# Side-chain swaps in an antibody against poly [ADP-ribose] polymerase

The target is a vertebrate poly [ADP-ribose] polymerase, possibly a single domain of it.

Target sequence: MKYNEIRLFRCKKKSYIMYHGTTLQNAIRIMNEGFSPSYDGMLGPGVYVTRSFEKASHYPVNSNGERLAVLKLVVRVGRVKRINYQGHPLQTTWYRYGYDTAWAPPNCGMVNSGLEENCVYDPRRITVLDVIPNNRLW

The binder is an antibody Fv, numbered sequentially along each chain.

Starting sequences: VH: QVQLVQSGAEVKKPGASVKVSCKAFGYISTNSNIHWVRQAPGQGLEWVGWIRPSNGDTRYAQKFQGRVTMTRDTSISTAYMELSRLRSDDTAVYYCARVGSIGGKPFASWGQGTMVTVSS VL: DIQMTQSPSSVSASVGDRVTIACQASQYGIFVLNWYQQRPGKAPQLLIYADDNLLSGVPSRFSGSGSGTDFTLTINSLQPEDFATYYCQQESIHPSTFGGGTKLEIK

In silico complex, binder last:
């Protein structure tokens, strides 16, 4: 599955279908309690989500026998900052400059897979639509 | 390693309020929800609610809606649970608990508990 | 709310015995069940999460199983330190709820 080029960075009110891969237990907790942001990801603090179901289905990388799931989400992306190279001046600080979401475009050299990455600062912008069982073979 | 340390035991009269504190020590993120669970003498565990310290969002069990208020002070890594209009059947040990930060494991850290006794 | 019914409410057993504790949900749809151990005067401690995953440091004599509405905690070769009260907890359907507990006593 290939990313569609969506104009996330151009529409402050636009909502997108996105995905997050995790363990089934954590997916249920997220549905009931909301996301806990990461503080140390490539794009800084926030919730890491992708428009690619395929990418999401490979997470978490190290689950060791736990059942897996993909959360289907509606994300209100707000003001998007495009971060398209390693070492970008705002790579981990964009949220301090009025941006709500950071976006690393596909094939820009930031993500080894070449797949897009989004980091949403405020978890309240994310609504869980569905919990999809993940039968990834490993 | 996360340690949760709660305030001391309280004796209250019916109709009063009690405020229990839960202070977190260690290298933990403040993004995990703090849950409150109570246990009446000789009884099982009962979920009261949770607070998200990073933004103050709360959710309460329906049984406690309107009587419980959860707050936090992130500058001192402390969550609070206040229960008002106390009744004798609110006598219980009140625990704070948080999910583990690695993998989101359920209630991996518990406070030592705070005994709240409601008697005339 | 989902009611979690544990059985038995108490059990007497000897060191070396195999003990099985059951936990039953009041309705269908439970995907995530956890088990806690509570020693007298102490806070509960997580043993097993997501049905059958042992928390690091929990002895292998503990195991969890089950699905749907019926779940089981098993202690193989009971040890003196295992005398405690055990609780199940469902996290699948909000609000999260606990079973009534099973007190494990030395015979």
């Amino acid at each position: 599955m290939k990313y569609n080029e969506i104009r996330l960075f151009r529409c402050k009110k636009k909502s997108y279908i996105m995905y997050h891969g995790t363990t089934l237990q954590n997916a249920i907790r997220i549905m009931n309690e909301g996301f806990s942001p990461s503080y140390d990801g490539m794009l800084g603090p926030g919730v890491y989500v992708t428009r690619s179901f395929e990418k999401a289905s490979h997470y978490p990388v190290n689950s060791n026998g736990e059942r897996l799931a993909v959360l289907k989400l509606v994300v209100r992306v707000g003001r998007v900052k495009r971060i398209n190279y390693q070492g970008h001046p705002l790579q981990t600080t964009w949220y301090r400059y009025g941006y709500d979401t950071a976006w690393a475009p596909p094939n820009c050299g930031m993500v080894n897979s070449g797949l897009e990455e989004n980091c949403v600062y405020d978890p309240r912008r994310i609504t869980v639509l569905d919990v999809i069982p993940n039968n990834r073979l490993w | 390693q996360v340690q949760l340390v709660q305030s001391g035991a309280e004796v209250k009269k019916p109709g009063a309020s009690v405020k229990v504190s839960c202070k977190a020590f260690g290298y933990i993120s403040t993004n995990s929800n703090i849950h409150w669970v109570r246990q009446a003498p000789g009884q099982g565990l009962e979920w009261v609610g949770w607070i998200r310290p990073s933004n103050g969002d709360t959710r309460y069990a329906q049984k406690f809606q309107g009587r419980v208020t959860m707050t936090r002070d992130t500058s001192i890594s402390t969550a609070y649970m206040e229960l008002s209009r106390l009744r004798s059947d609110d006598t219980a040990v009140y625990y704070c608990a948080r999910v583990g930060s690695i993998g989101g494991k359920p209630f991996a850290s518990w406070g030592q508990g705070t005994m709240v006794t409601v008697s005339s | 709310d989902i009611q979690m019914t544990q059985s038995p409410s108490s059990v007497s057993a000897s060191v070396g015995d195999r003990v099985t504790i059951a936990c039953q949900a009041s309705q269908y749809g439970i995907f995530v069940l956890n088990w806690y151990q509570q020693r007298p005067g102490k806070a509960p401690q997580l043993l097993i999460y997501a049905d059958d995953n042992l928390l690091s440091g929990v002895p292998s004599r503990f195991s969890g199983s089950g699905s749907g509405t019926d779940f089981t905690l098993t202690i193989n070769s009971l040890q003196p330190e295992d005398f405690a009260t055990y609780y199940c907890q469902q996290e699948s359907i909000h609000p999260s709820t606990f079973g009534g507990g099973t007190k494990l006593e030395i015979k």

The site centers on a target helix running from Leu24 to Glu33. Beside it lie a loop carrying Ser36 and Tyr39, another spanning Asn64 to Arg67, and Arg124. Initially, the light chain covers the beginning of the helix and the Arg67 loop, while the heavy chain mainly covers its end and the following loop.

All structures here are modeled, and the binding effects estimated from them have not been tested experimentally. Each candidate is compared with the parent sequence, the best design up to that point.

## Light-chain S92V

Predicted binding is greatly reduced by S92V. Light-chain Ser92, in CDR-L3, only grazes target Ile28, Met31 and Asn32. Branched valine may fit poorly where a small hydroxyl sits, but the candidate has no reliable binding pose to confirm this.

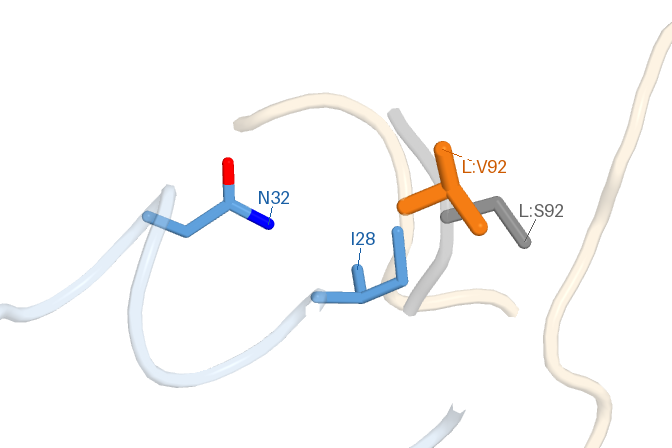
Light-chain S92V is overlaid on the parent pose near target Ile28 and Asn32, with the old side chain gray, the new one orange and target residues blue. Throughout, dashed lines are the polar contacts of just the one model drawn; a bond that most other predictions lack is treated as absent in the text.

## Heavy-chain N31D and light-chain V32D

Together, N31D and V32D sharply reduce predicted binding. In the parent sequence, heavy-chain Asn31 hydrogen-bonds with target Ser36 and Pro37 and rests against Tyr39, while light-chain Val32 contacts target Gln25 and Ile28. The candidate cannot be placed confidently. Partly burying a carboxylate is plausibly costly at either position, and the swaps' effects cannot be separated.

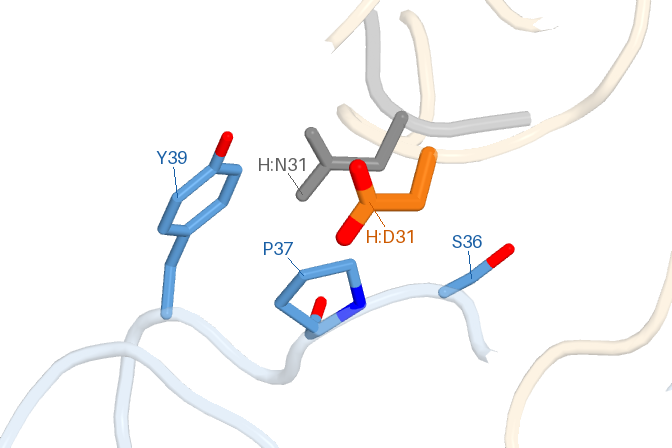
Heavy-chain N31D is overlaid on the parent pose beside target Ser36, Pro37 and Tyr39.

## Light-chain F31Y

With F31Y, predicted binding is strongly reduced. Light-chain Phe31, in CDR-L1, hydrogen-bonds to target Arg67 through its backbone. Tyrosine has the same backbone and adds only a ring hydroxyl, yet yields no dependable pose. That contact does not explain the loss.

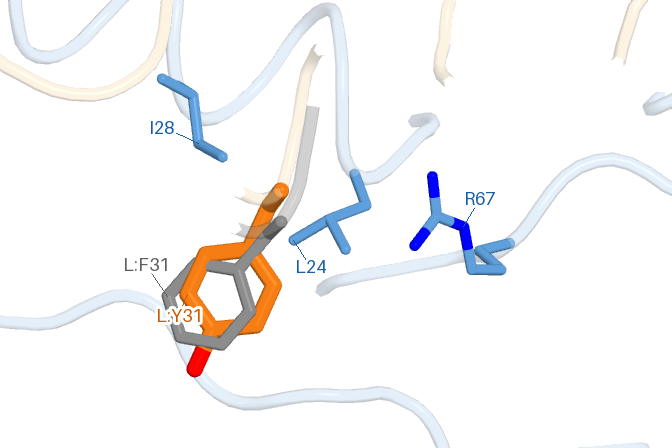
Light-chain F31Y is shown with target Leu24, Ile28 and Arg67.

## Light-chain N53K

N53K improves predicted binding. Light-chain Asn53, in CDR-L2, scarcely reaches target Gly65 and Glu66. Lysine lies against both and hydrogen-bonds to the backbone of target Asn64. Its length, and perhaps its positive charge near a glutamate, appear to suit this loop, although hydrogen bonds to target Ser36 and Asn32 disappear elsewhere. The swap enters the parent sequence.

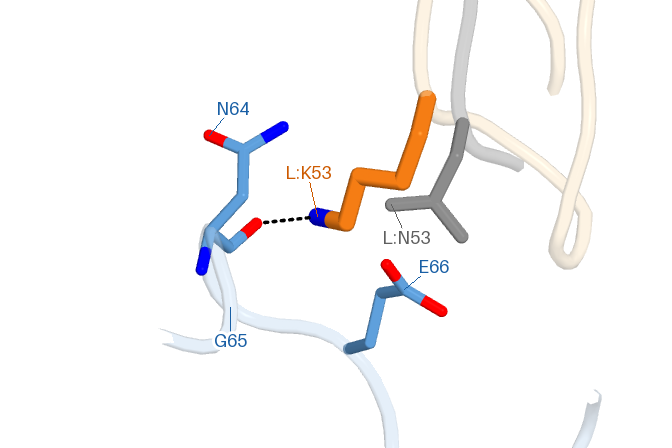
Light-chain N53K is shown with target Asn64, Gly65 and Glu66.

## Light-chain A50V

A50V brings a large reduction in predicted binding. Light-chain Ala50, also in CDR-L2, sits against target Glu66. Valine leaves the pose uncertain, possibly because there is room here for a methyl group but not a branched side chain.

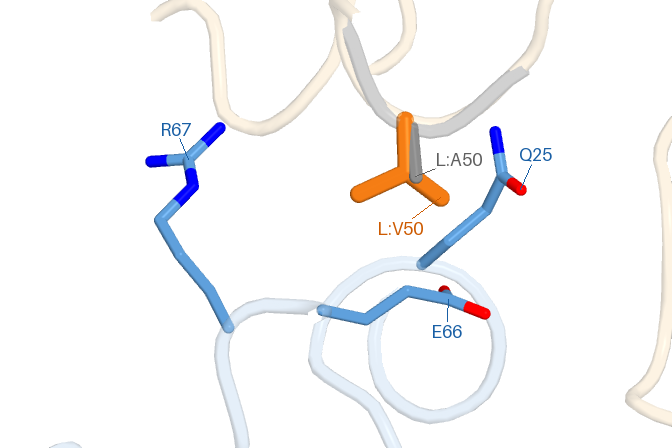
Light-chain A50V is overlaid on the parent pose near target Gln25, Glu66 and Arg67.

## Heavy-chain S32L

Predicted binding is improved by S32L, which is carried forward. Serine and leucine alike only brush target Ser36 from CDR-H1, so the benefit may be indirect. The backbones of heavy-chain Asn31 and light-chain Ala50 gain hydrogen bonds to target Ser36 and Gln25, respectively, while some packing elsewhere is lost.

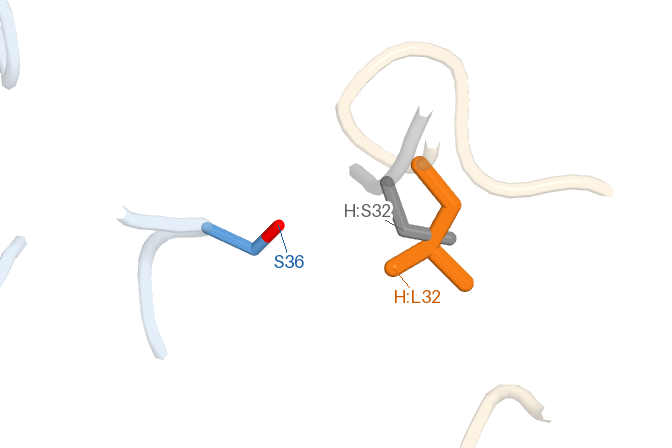
Heavy-chain S32L is shown beside target Ser36.

## Heavy-chain G104Q

G104Q leaves predicted binding essentially unchanged. Heavy-chain Gly104, in CDR-H3, lightly touches target Gln25, Asn26 and Arg29, and glutamine merely skims the latter two. The longer side chain seems tolerated without finding a firm partner. The parent sequence keeps glycine.

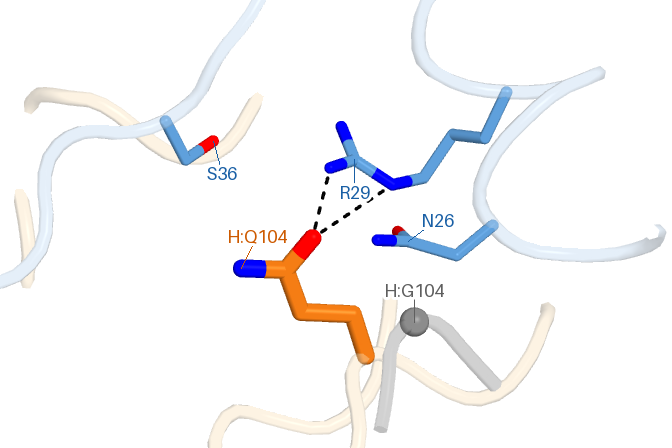
Heavy-chain G104Q is shown with target Asn26, Arg29 and Ser36.

## Light-chain F31N

F31N greatly reduces predicted binding. Light-chain Phe31 still bonds to target Arg67 through its backbone, whereas the asparagine candidate has no trustworthy pose. Since tyrosine also fares poorly, the position may need a wholly nonpolar ring, perhaps to support the loop's shape.

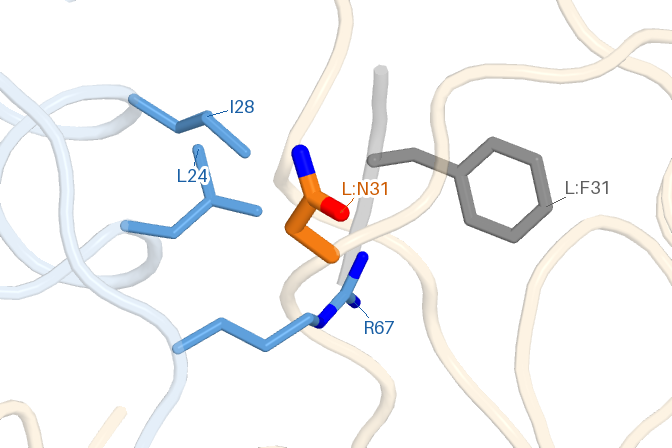
Light-chain F31N is overlaid on the parent pose near target Leu24, Ile28 and Arg67.

## Heavy-chain S29F and N31R

Combining S29F and N31R improves predicted binding, and both join the parent sequence. Heavy-chain position 29 makes no steady target contact before or after. At heavy-chain position 31, arginine gives up asparagine's hydrogen bonds to target Ser36 and Tyr39 and its contact with Pro37, and instead lies against Tyr39.

Elsewhere, heavy-chain Gly104 gains a backbone hydrogen bond to target Asn26, and light-chain Asn34 loses its bond to target Gln25. Arginine often pairs well with aromatic rings, but neither swap can be credited alone.

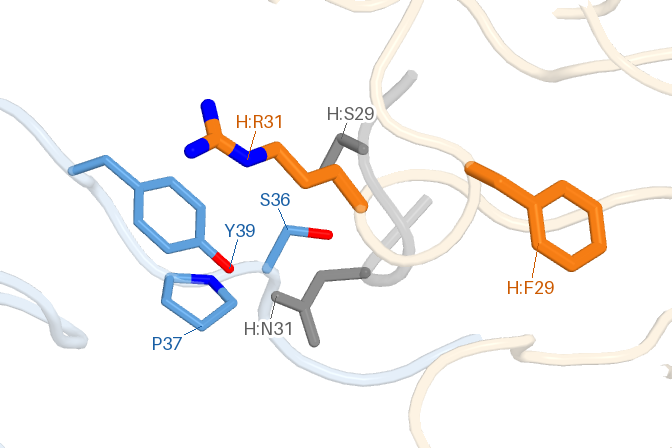
Heavy-chain N31R and S29F are shown with target Ser36, Pro37 and Tyr39.

## Heavy-chain N33I and light-chain E91G

Predicted binding is severely reduced when N33I accompanies E91G. Heavy-chain Asn33 hydrogen-bonds to target Glu33, while light-chain Glu91 hydrogen-bonds to target Gln25 and forms a salt bridge with Arg29. Neither replacement can supply those side-chain interactions, and no reliable pose emerges. Either loss, or both, could be responsible.

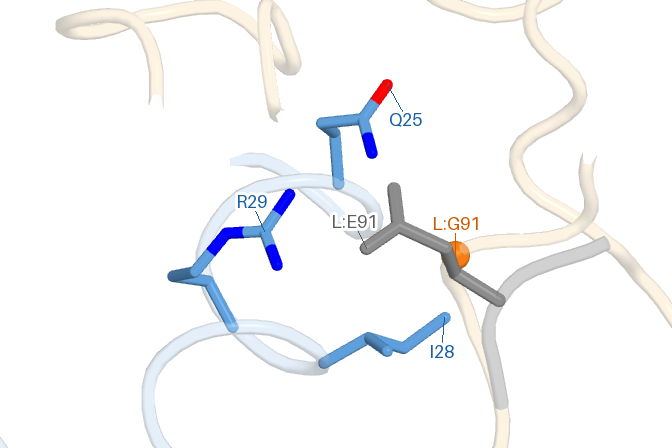
Light-chain E91G is overlaid on the parent pose near target Gln25, Ile28 and Arg29.

## Heavy-chain R31N and light-chain S92G

R31N with S92G reduces predicted binding. Heavy-chain Asn31 only grazes target Tyr39, where arginine packs. Light-chain Gly92 lacks the backbone hydrogen bond that serine now makes to target Asn32. Backbone bonds from CDR-H3 to the helix also disappear, and light-chain Glu91 approaches the like-charged target Glu33. The cost may therefore be spread across the interface, with each swap's share unknown.

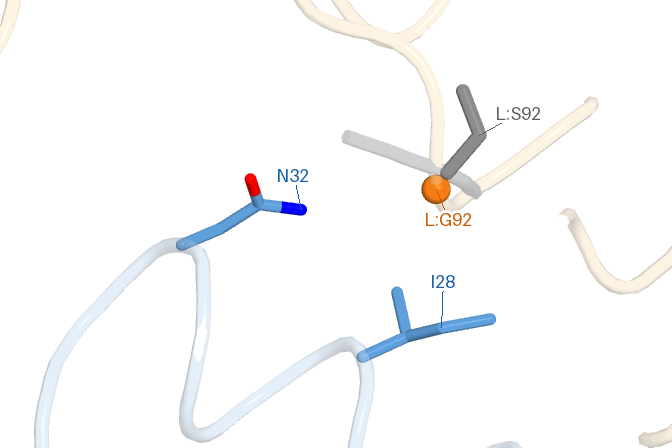
Light-chain S92G is shown with target Ile28 and Asn32.

## Heavy-chain W50R

After W50R, predicted binding is greatly reduced. Heavy-chain Trp50, in CDR-H2, rests against target Glu33. Despite its charge, arginine forms no salt bridge there and instead hydrogen-bonds to the backbone of target Asn32. Heavy-chain Arg52 also loses its bond to target Gly34. The broad indole ring probably supplies packing that a flexible cation cannot replace.

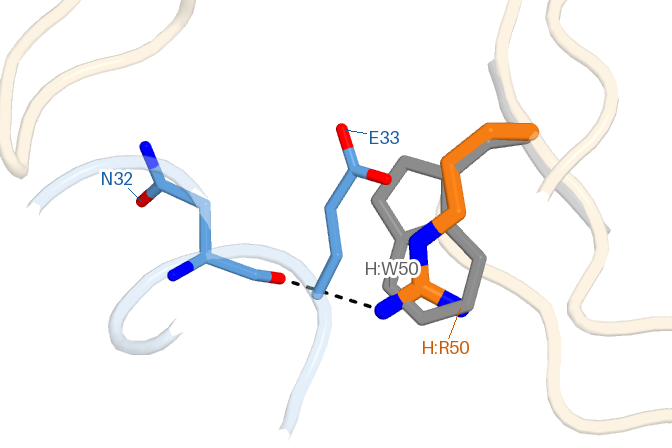
Heavy-chain W50R is shown with target Asn32 and Glu33.

## Heavy-chain N33L

N33L reduces predicted binding. At heavy-chain position 33, leucine exchanges asparagine's hydrogen bond to target Glu33 for simple packing. Some contacts form elsewhere, while CDR-H3 loses backbone bonds to target Asn26 and Arg29. The target carboxylate appears to prefer a hydrogen-bond donor to a similarly sized hydrocarbon.

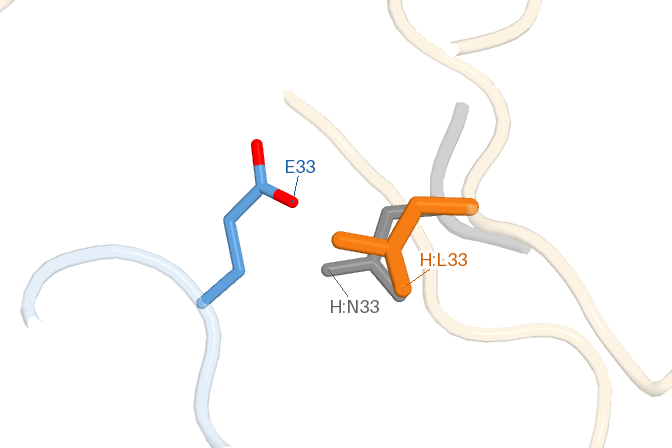
Heavy-chain N33L is shown beside target Glu33.

## Heavy-chain N55M

Predicted binding is sharply reduced with N55M. Heavy-chain Asn55, in CDR-H2, hardly meets target Arg124, whereas methionine packs against both Pro123 and Arg124. Although new hydrogen bonds appear elsewhere, heavy-chain Arg52 loses those to the target backbone at Glu33 and Gly34, and heavy-chain Gly104 loses its bond to target Asn26. Extra contact at the rim may disturb more valuable central interactions.

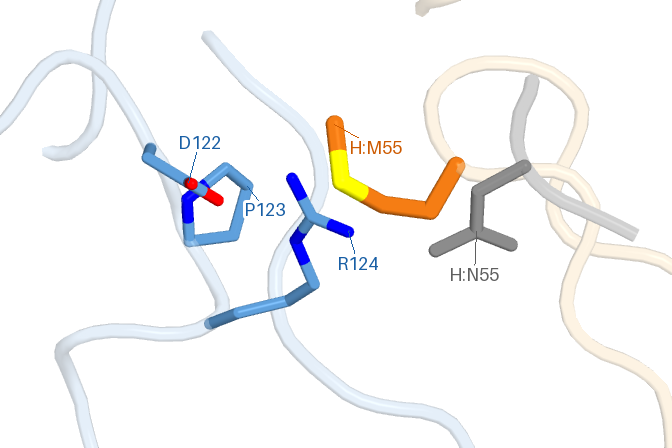
Heavy-chain N55M is shown with target Asp122, Pro123 and Arg124.

## The resulting design

The best design carries light-chain N53K with heavy-chain S29F, N31R and S32L. Its predicted binding is greatly improved over the start, and its interface is modeled with confidence.

Final sequences: VH: QVQLVQSGAEVKKPGASVKVSCKAFGYIFTRLNIHWVRQAPGQGLEWVGWIRPSNGDTRYAQKFQGRVTMTRDTSISTAYMELSRLRSDDTAVYYCARVGSIGGKPFASWGQGTMVTVSS VL: DIQMTQSPSSVSASVGDRVTIACQASQYGIFVLNWYQQRPGKAPQLLIYADDKLLSGVPSRFSGSGSGTDFTLTINSLQPEDFATYYCQQESIHPSTFGGGTKLEIK

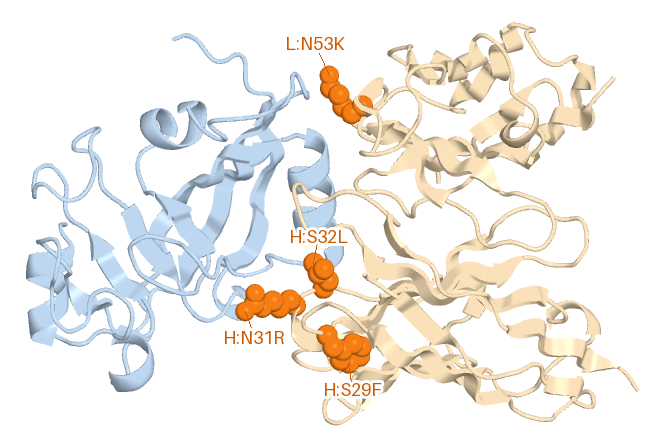
The final complex shows the target in pale blue and the binder in pale orange, with side chains that differ from the start as orange spheres.

## What this target wants from a binder

Along the helix, the predictions favor matched polar partners supported by packing. Target Glu33 takes hydrogen bonds from heavy-chain Asn33 and His35 and lies against heavy-chain Trp50, while heavy-chain Arg52 and Arg59 hold the nearby target backbone. Acidic light-chain Glu91 pairs with target Gln25 and Arg29, and nonpolar light-chain Val32 covers target Leu24 and Ile28.

At the flanking loops, the favored design places long, positive side chains: light-chain Lys53 along target Asn64 to Glu66, and heavy-chain Arg31 against target Tyr39, though the latter's gain comes only in combination with heavy-chain Phe29. Leucine is preferred to serine at heavy-chain position 32, apparently indirectly.

The predictions also favor keeping light-chain Phe31 and the small light-chain Ala50 and Ser92. They disfavor added polarity at the first and valine at the other two. On the heavy chain, they argue against a hydrocarbon at position 33, arginine at 50 and methionine at 55.